The target is a bacterial EndoU nuclease domain-containing protein from Pseudomonadota.

Target sequence: MNTDHILNGEIKTYRDGTKVGTGGHYLKDPNIQVYKWTGEADANGVTKGYIKVRDPATGNWYKKKGETTFFPKHWSKRQTEMEIKSAFENSKPHPKNNEMWIGTSSSGIEMQGFYKIPNGTGATAWPIYNKGK

Starting minibinder: MALSREEREIRRFRREFDAYFESLRGGPLSRRQRREGRRLRRELRRLQRRFRGPLMREFAEELRAEVEDDPNAAELFNIFFSD

Modelled complex:
Amino acid sequence: MNTDHILNGEIKTYRDGTKVGTGGHYLKDPNIQVYKWTGEADANGVTKGYIKVRDPATGNWYKKKGETTFFPKHWSKRQTEMEIKSAFENSKPHPKNNEMWIGTSSSGIEMQGFYKIPNGTGATAWPIYNKGK
Amino acid sequence: MALSREEREIRRFRREFDAYFESLRGGPLSRRQRREGRRLRRELRRLQRRFRGPLMREFAEELRAEVEDDPNAAELFNIFFSD
């Protein structure tokens, strides 16, 4: 699991020098800031919105282009890591994309991710948002 | 420095892709959104056939990175990056 990507977020630099945030599913991380909420907590406490990710080397913030789902905000970093591990250990290939996995954590949180991210290392994970439309 | 034809086509497609991606709301894709995605896939395939070098490959990898972590990643990846 690439926990830096999943929890802290990362900065990706495009060939033209443009920088964007990636990952960043852990709301308690100081390098993650939500600038627009798009989903209230579902039955499991999962939320979603748009974030900026801070590059800790420079202090600069860069927007992530897509929406981001967030693990329940009351989870400690340790609990979040344990839940991700349990979801992945009990996972199966995603029915729509065999480069992705889907699983359910020990506390019942449904998660998905990639077995290996493009141009990166390790697997990814994020919670699935299940509130109605 | 002047942009090559490849660079100009990449910039044009990037703007269309970004507009499409921004129009998504993270919920299930509508029939219209899937259709527009398939149109953009056809354009990307056309560019990839025309330009086979490292610049186009790097561009495709940047687009894949934008759909990762998205709530619709499984479907978007299938639209744009699977056969």
């Amino acid at each position: 699991m690439n926990t830096d990507h999943i929890l802290n977020g990362e900065i990706k630099t495009y060939r033209d020098g443009t920088k964007v945030g990636t990952g960043g599913h852990y709301l308690k991380d100081p390098n993650i800031q939500v600038y627009k909420w798009t989903g209230e907590a579902d039955a499991n406490g999962v939320t979603k919105g748009y974030i900026k990710v801070r590059d800790p080397a420079t202090g600069n913030w860069y927007k992530k282009k897509g929406e981001t789902t967030f693990f329940p905000k009351h989870w400690s970093k340790r609990q979040t890591e344990m839940e991700i591990k349990s979801a992945f250990e009990n996972s199966k290939p995603h029915p729509k994309n065999n480069e992705m996995w889907i699983g359910t954590s020990s506390s019942g949180i449904e998660m998905q991710g990639f077995y290996k991210i493009p141009n990166g290392t390790g697997a990814t994970a994020w919670p699935i948002y299940n509130k109605g439309k | 420095m002047a942009l090559s034809r490849e660079e100009r086509e990449i910039r044009r497609f990037r703007r269309e892709f970004d507009a499409y991606f921004e129009s998504l709301r993270g919920g299930p894709l509508s029939r219209r959104q899937r259709r527009e995605g398939r149109r953009l896939r056809r354009e990307l395939r056309r560019l990839q056939r025309r330009f086979r070098g490292p610049l186009m490959r790097e561009f495709a990898e940047e687009l894949r990175a934008e759909v990762e972590d998205d709530p619709n990643a499984a479907e978007l990846f299938n639209i744009f990056f699977s056969d």

All structures and changes in binding described here are computed predictions, not measurements.

## Mutant 1: I10V/A73F

With I10V/A73F, the binder is predicted to hold the target far more loosely. In the starting binder, Ile10 only grazes target Arg15, while Ala73, in helix 4, sits against target Met100, Phe114 and Trp126. The mutant cannot be placed reliably. A phenyl ring probably overfills the space a methyl occupied, although the two replacements are not tested separately. The start remains the working design.

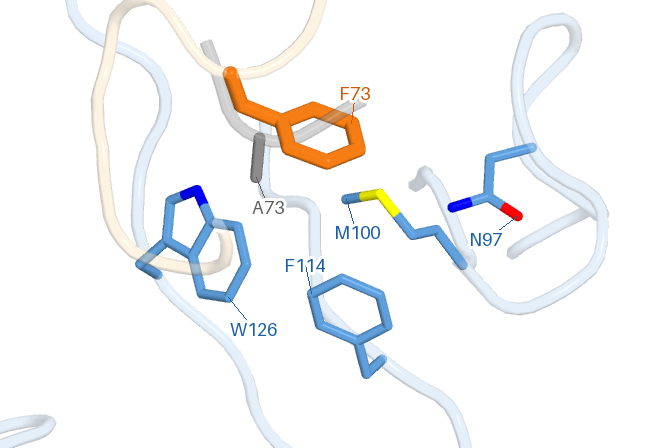
A73F beside target Met100, Phe114 and Trp126, with the old side chain gray, the new one orange and target residues blue. These views use one predicted model apiece and draw its polar contacts as dashes; some don't hold up in repeat predictions, and the text doesn't count them.

## Mutant 2: A65V/A74K

The binding outlook for A65V/A74K is strongly negative in the model, and the pair is dropped. Binder Ala65, in helix 3, rests against target Lys12, and Ala74, in helix 4, against target His94 and Met100. No dependable complex emerges afterward. Either valine's branching or lysine's length and charge could be responsible.

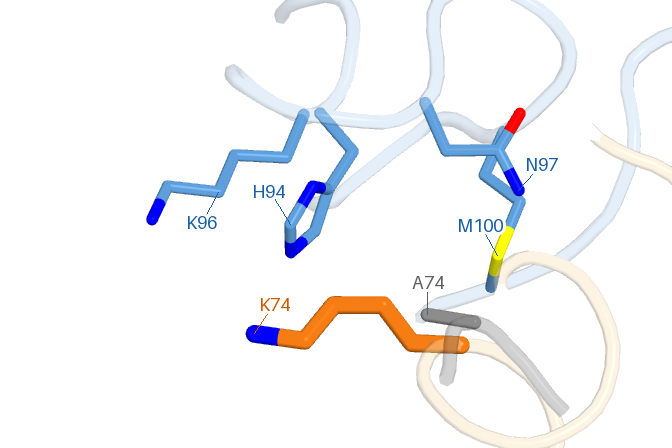
A74K with target His94, Lys96, Asn97 and Met100.

## Mutant 3: E61S/D70T

Predicted affinity increases following E61S/D70T. In helix 3, Ser61 preserves the glutamate's hydrogen bond to target Asn119 and adds one through the backbone. In the following loop, Asp70 only skims target Gly66, Glu67 and Trp126, whereas Thr70 settles against Gly66. Removing a negative charge near Glu67 may help, and binder Arg25 also gains a hydrogen bond to target Tyr50. The credit cannot be divided, and both replacements enter the working design.

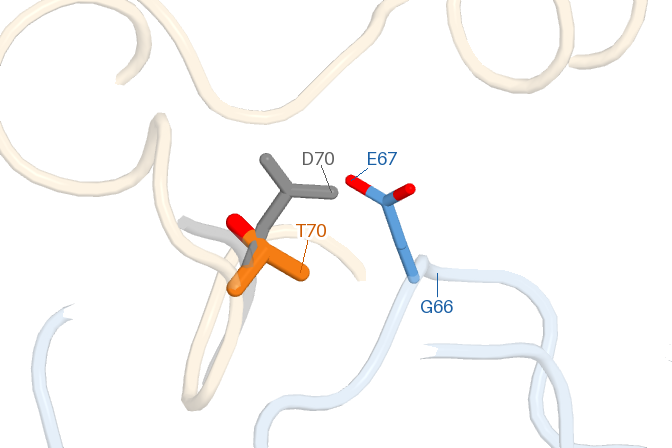
D70T with target Gly66 and Glu67.

## Mutant 4: E66Y

Owing to E66Y, the modelled complex weakens. Glu66, in helix 3, forms a hydrogen bond with target Tyr14 and a salt bridge with target Lys65. Tyrosine still lies against both but makes neither bond, and binder Phe21 loses contact with target Lys65 and Gly66. The ring seems a poor trade for those interactions, so Glu66 stays.

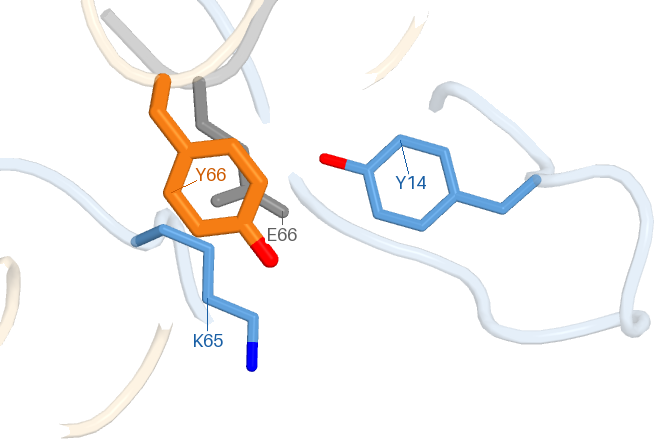
E66Y with target Tyr14 and Lys65.

## Mutant 5: P71R

The model suggests that P71R leaves affinity far lower than before. Pro71 lies against target Glu67 from the loop before helix 4, and the mutant finds no convincing position. Arginine might look like a good partner for glutamate, but proline's compact ring restricts the backbone and may hold this loop in shape. Pro71 is retained.

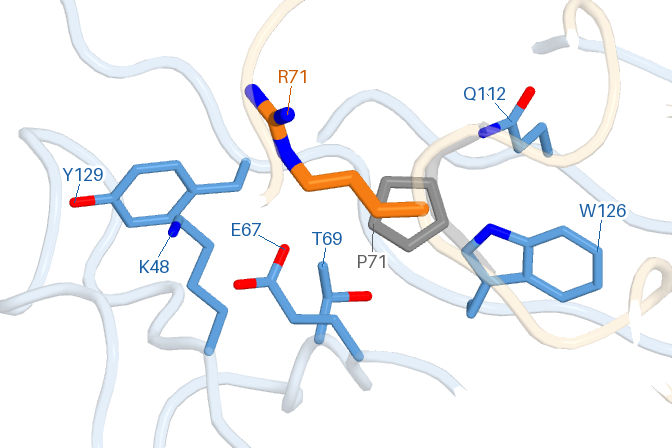
P71R with target Lys48, Glu67, Thr69 and Trp126.

## Mutant 6: F77V

With F77V, the binder is expected to bind far more tightly. Phe77, in helix 4, leans on target Phe114 and Pro118, while valine only brushes target Asn97 and Phe114. Binder Arg25 gains a backbone hydrogen bond to target Lys48, but Glu66 loses its salt bridge and Glu68 its contact with target Pro118. These contacts do not readily explain so large a gain; perhaps the ring crowds the interface. Val77 joins the working design.

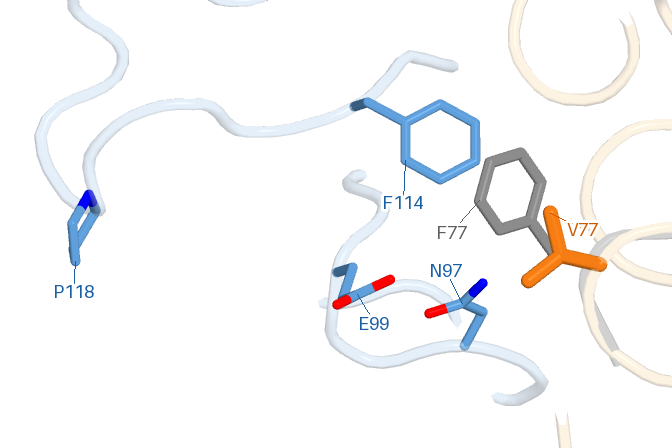
F77V with target Asn97, Glu99, Phe114 and Pro118.

## Mutant 7: E58D/E68M

The predicted outlook for E58D/E68M is positive, and both helix 3 replacements are carried forward. Asp58 stays against target Arg15 and adds a salt bridge to it. Glu68 touches target Phe114 but sits near the like charge of target Glu99; methionine removes that charge and reaches both Phe114 and Pro118, a nonpolar surface suited to its flexible chain. Binder Ala74 also regains contact with target His94. Either replacement, or both, may supply the benefit.

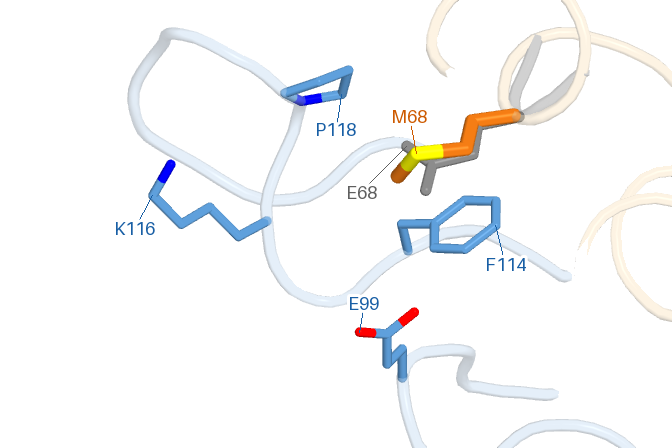
E68M with target Glu99, Phe114 and Pro118.

## Mutant 8: R14F/D69T

Relative to the working design, computed affinity falls sharply following R14F/D69T. Arg14, in helix 1, sits near the like charge of target Lys65. Asp69, in helix 3, hydrogen-bonds to target His5 and the Gly23 backbone, and holds target Lys64 through a salt bridge and a backbone hydrogen bond. The mutant has no trustworthy placement and is discarded. Disruption of the aspartate's network is the likelier cause, though R14F may contribute.

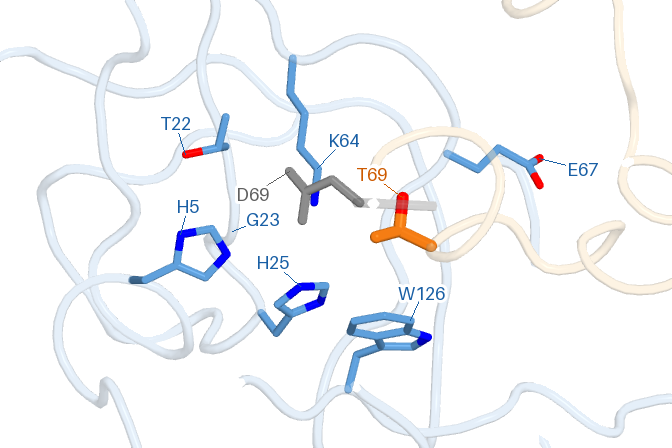
D69T with target His5, Gly23 and Lys64.

## Mutant 9: L55W/A73V

Owing to L55W/A73V, the complex is predicted to weaken greatly, and neither replacement is kept. Leu55, in helix 3, touches target Arg15, and Ala73 faces target Met100, Phe114 and Trp126. The new contacts cannot be established. Even valine may be too large at position 73, but the bulky tryptophan is also a suspect.

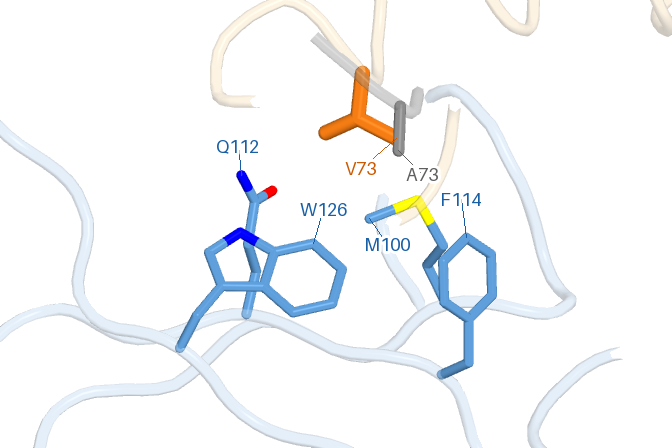
A73V with target Met100, Phe114 and Trp126.

## Mutant 10: P54Q/M68L

The model suggests that P54Q/M68L leaves affinity much lower. Local contacts do not explain this: Gln54 grazes target Arg15 as proline does, and Leu68 still meets target Phe114 and Pro118. Elsewhere, binder Arg25 loses target Thr38 and Lys48, while Asp69 gains contact with target Thr22 but loses its backbone bond to Lys64. Either replacement might shift helix 3, and both are set aside.

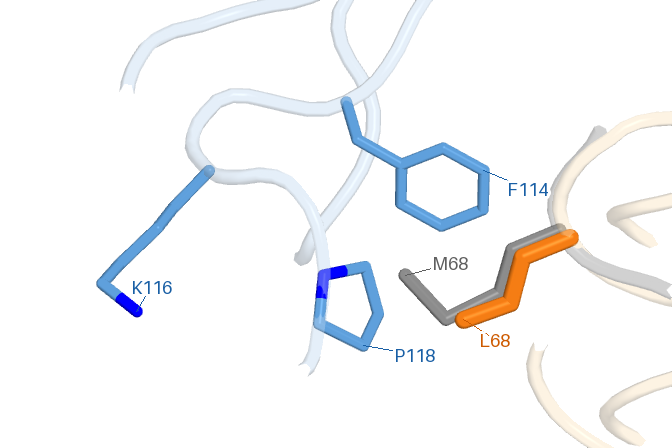
M68L with target Phe114, Lys116 and Pro118.

## Mutant 11: L24M

With L24M, predicted binding is about the same as for the working design. Leucine and methionine at this loop position both make only glancing contact with target Tyr50 and Glu67, so exchanging these nonpolar chains presumably matters little. Leu24 stays.

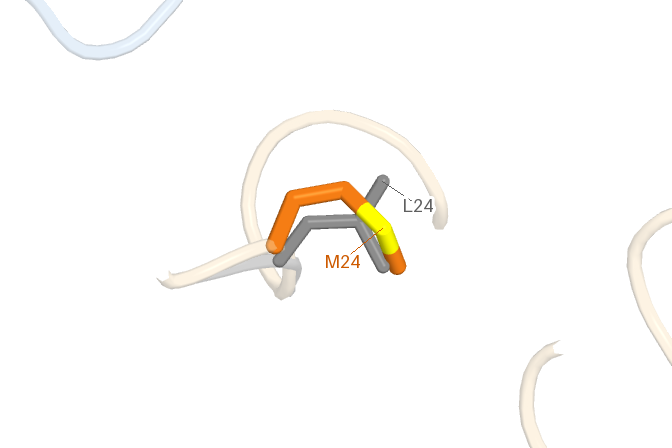
L24M, with no target residue near enough to be drawn.

## Mutant 12: R25Y

For R25Y, the computed binding outlook is negative. Despite the nearby positive charge of target Lys36, this loop arginine lies against target Thr38 and hydrogen-bonds to Tyr50. Tyrosine keeps only the backbone bond to target Lys48, and a new contact between binder Ala65 and target Pro118 apparently does not compensate. Arginine's reach and hydrogen-bond donors seem to outweigh any repulsion, and it is retained.

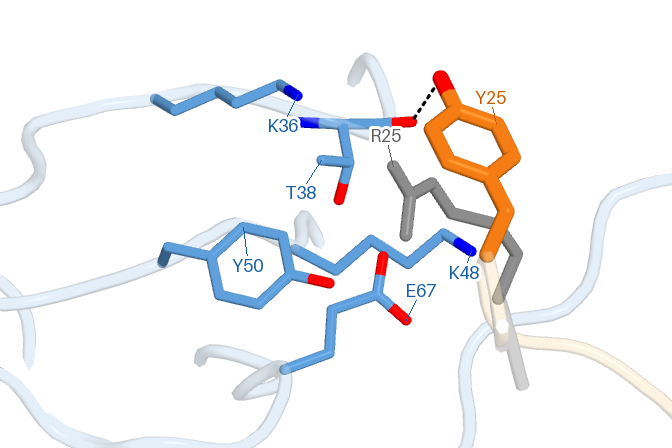
R25Y with target Lys36, Thr38, Lys48 and Tyr50.

## Mutant 13: E62D/E75K

Expected affinity drops steeply following E62D/E75K, so the working design is unchanged. Glu62, in helix 3, rests against target Tyr14 and hydrogen-bonds to the Arg15 backbone, while Glu75, in helix 4, just reaches target Lys96. The mutant's placement is too uncertain to read. Aspartate may be too short for the hydrogen bond, or the new lysine may repel Lys96.

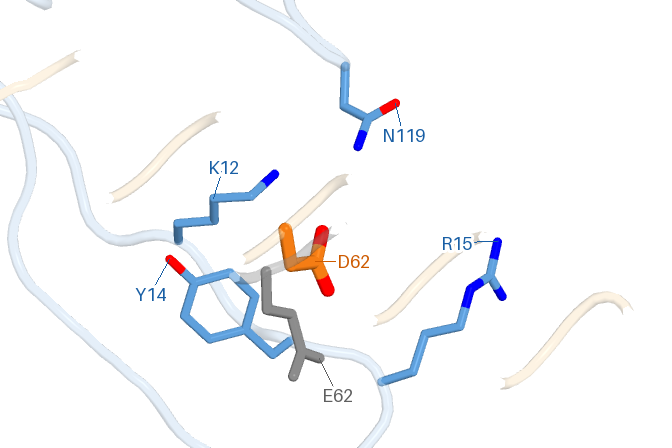
E62D with target Lys12, Tyr14, Arg15 and Asn119.

## Mutant 14: R25H/E66T

As a result of R25H/E66T, the modelled complex weakens. His25 keeps the backbone bond to target Lys48 but loses Thr38 and Tyr50. Thr66 still hydrogen-bonds to target Tyr14 and touches Lys65, yet no longer lies against the tyrosine. Among other shifts, binder Asp69 loses some contact with target Lys64. The result resembles R25Y, though threonine may share the blame, and neither replacement is adopted.

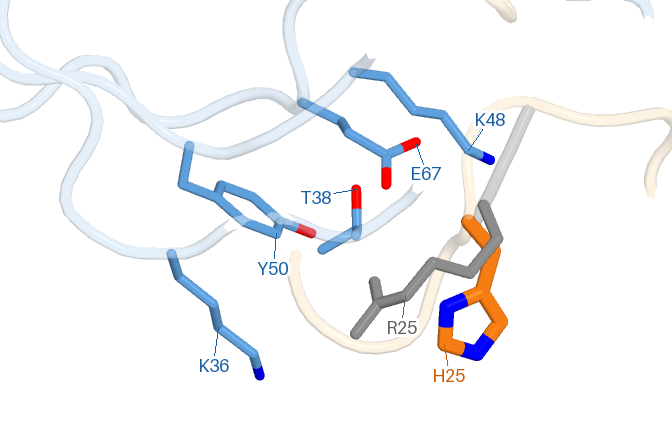
R25H with target Lys36, Thr38, Lys48 and Tyr50.

## Mutant 15: A73R

The model suggests that A73R leaves affinity far lower, and it offers no reliable bound arrangement. Here position 73 changes alone, so the loss belongs to it. The largely nonpolar patch of target Met100, Phe114 and Trp126 probably cannot accommodate a long, charged chain. Crowding would also fit the phenylalanine and valine mutants. Ala73 stays.

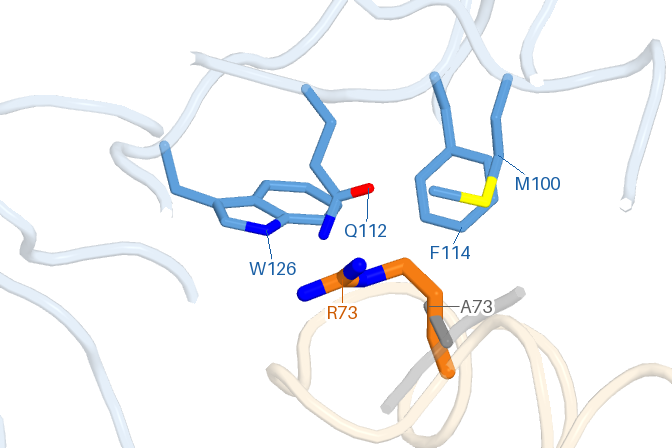
A73R with target Met100, Gln112, Phe114 and Trp126.

## Mutant 16: A74Q

With A74Q, the binder is predicted to bind much as before. Glutamine keeps alanine's contacts with target His94 and Met100 and adds Lys96. Other gains include a hydrogen bond from binder Asn78 to target Asn97, but Ala73 loses target Met100. Position 74 seems to have room for a longer neutral chain without benefiting from it, so Ala74 is kept.

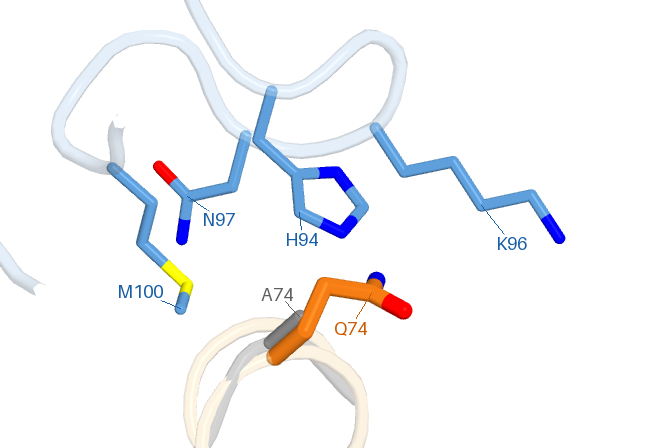
A74Q with target His94, Lys96, Asn97 and Met100.

## What the predictions favor

The best design overall is mutant 7, which carries E58D/E61S/E68M/D70T/F77V and is predicted to bind far better than the start, with a confidently modelled interface.

Final sequence: MALSREEREIRRFRREFDAYFESLRGGPLSRRQRREGRRLRRELRRLQRRFRGPLMRDFASELRAEVMDTPNAAELVNIFFSD

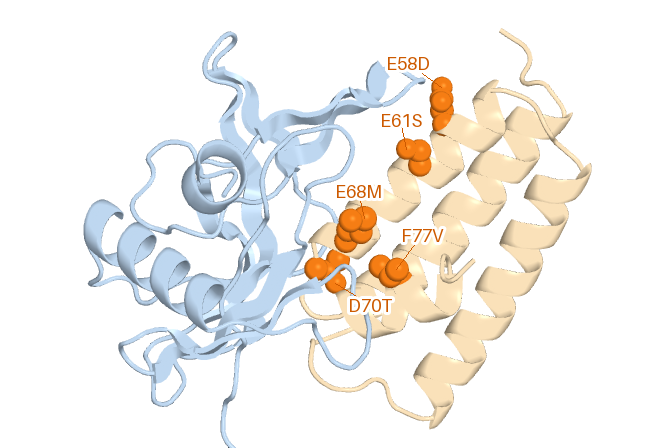
The final complex, with the target pale blue, the binder pale orange and side chains that differ from the start as orange spheres.

The predictions favor modest nonpolar side chains around target Phe114: alanine at binder position 73, methionine at 68 and, most clearly, valine rather than phenylalanine at 77. Along helix 3 they favor acidic partners: Asp58 and Glu62 for target Arg15, Glu66 for target Tyr14 and Lys65, and Asp69 for target His5, Gly23 and Lys64. Small, neutral polar residues suit positions 61 and 70, while the loops do best with Pro71 and with Arg25 reaching target Thr38 and Tyr50. The preferences at 58, 61, 62, 68, 69 and 70 rest on paired replacements and are less certain.

The predictions argue against bulk or charge at 73, arginine at 71, and tyrosine at 25 or 66. Across this surface, they appear to reward side chains that fit the available space and preserve the polar contacts over ones that simply touch more of the target.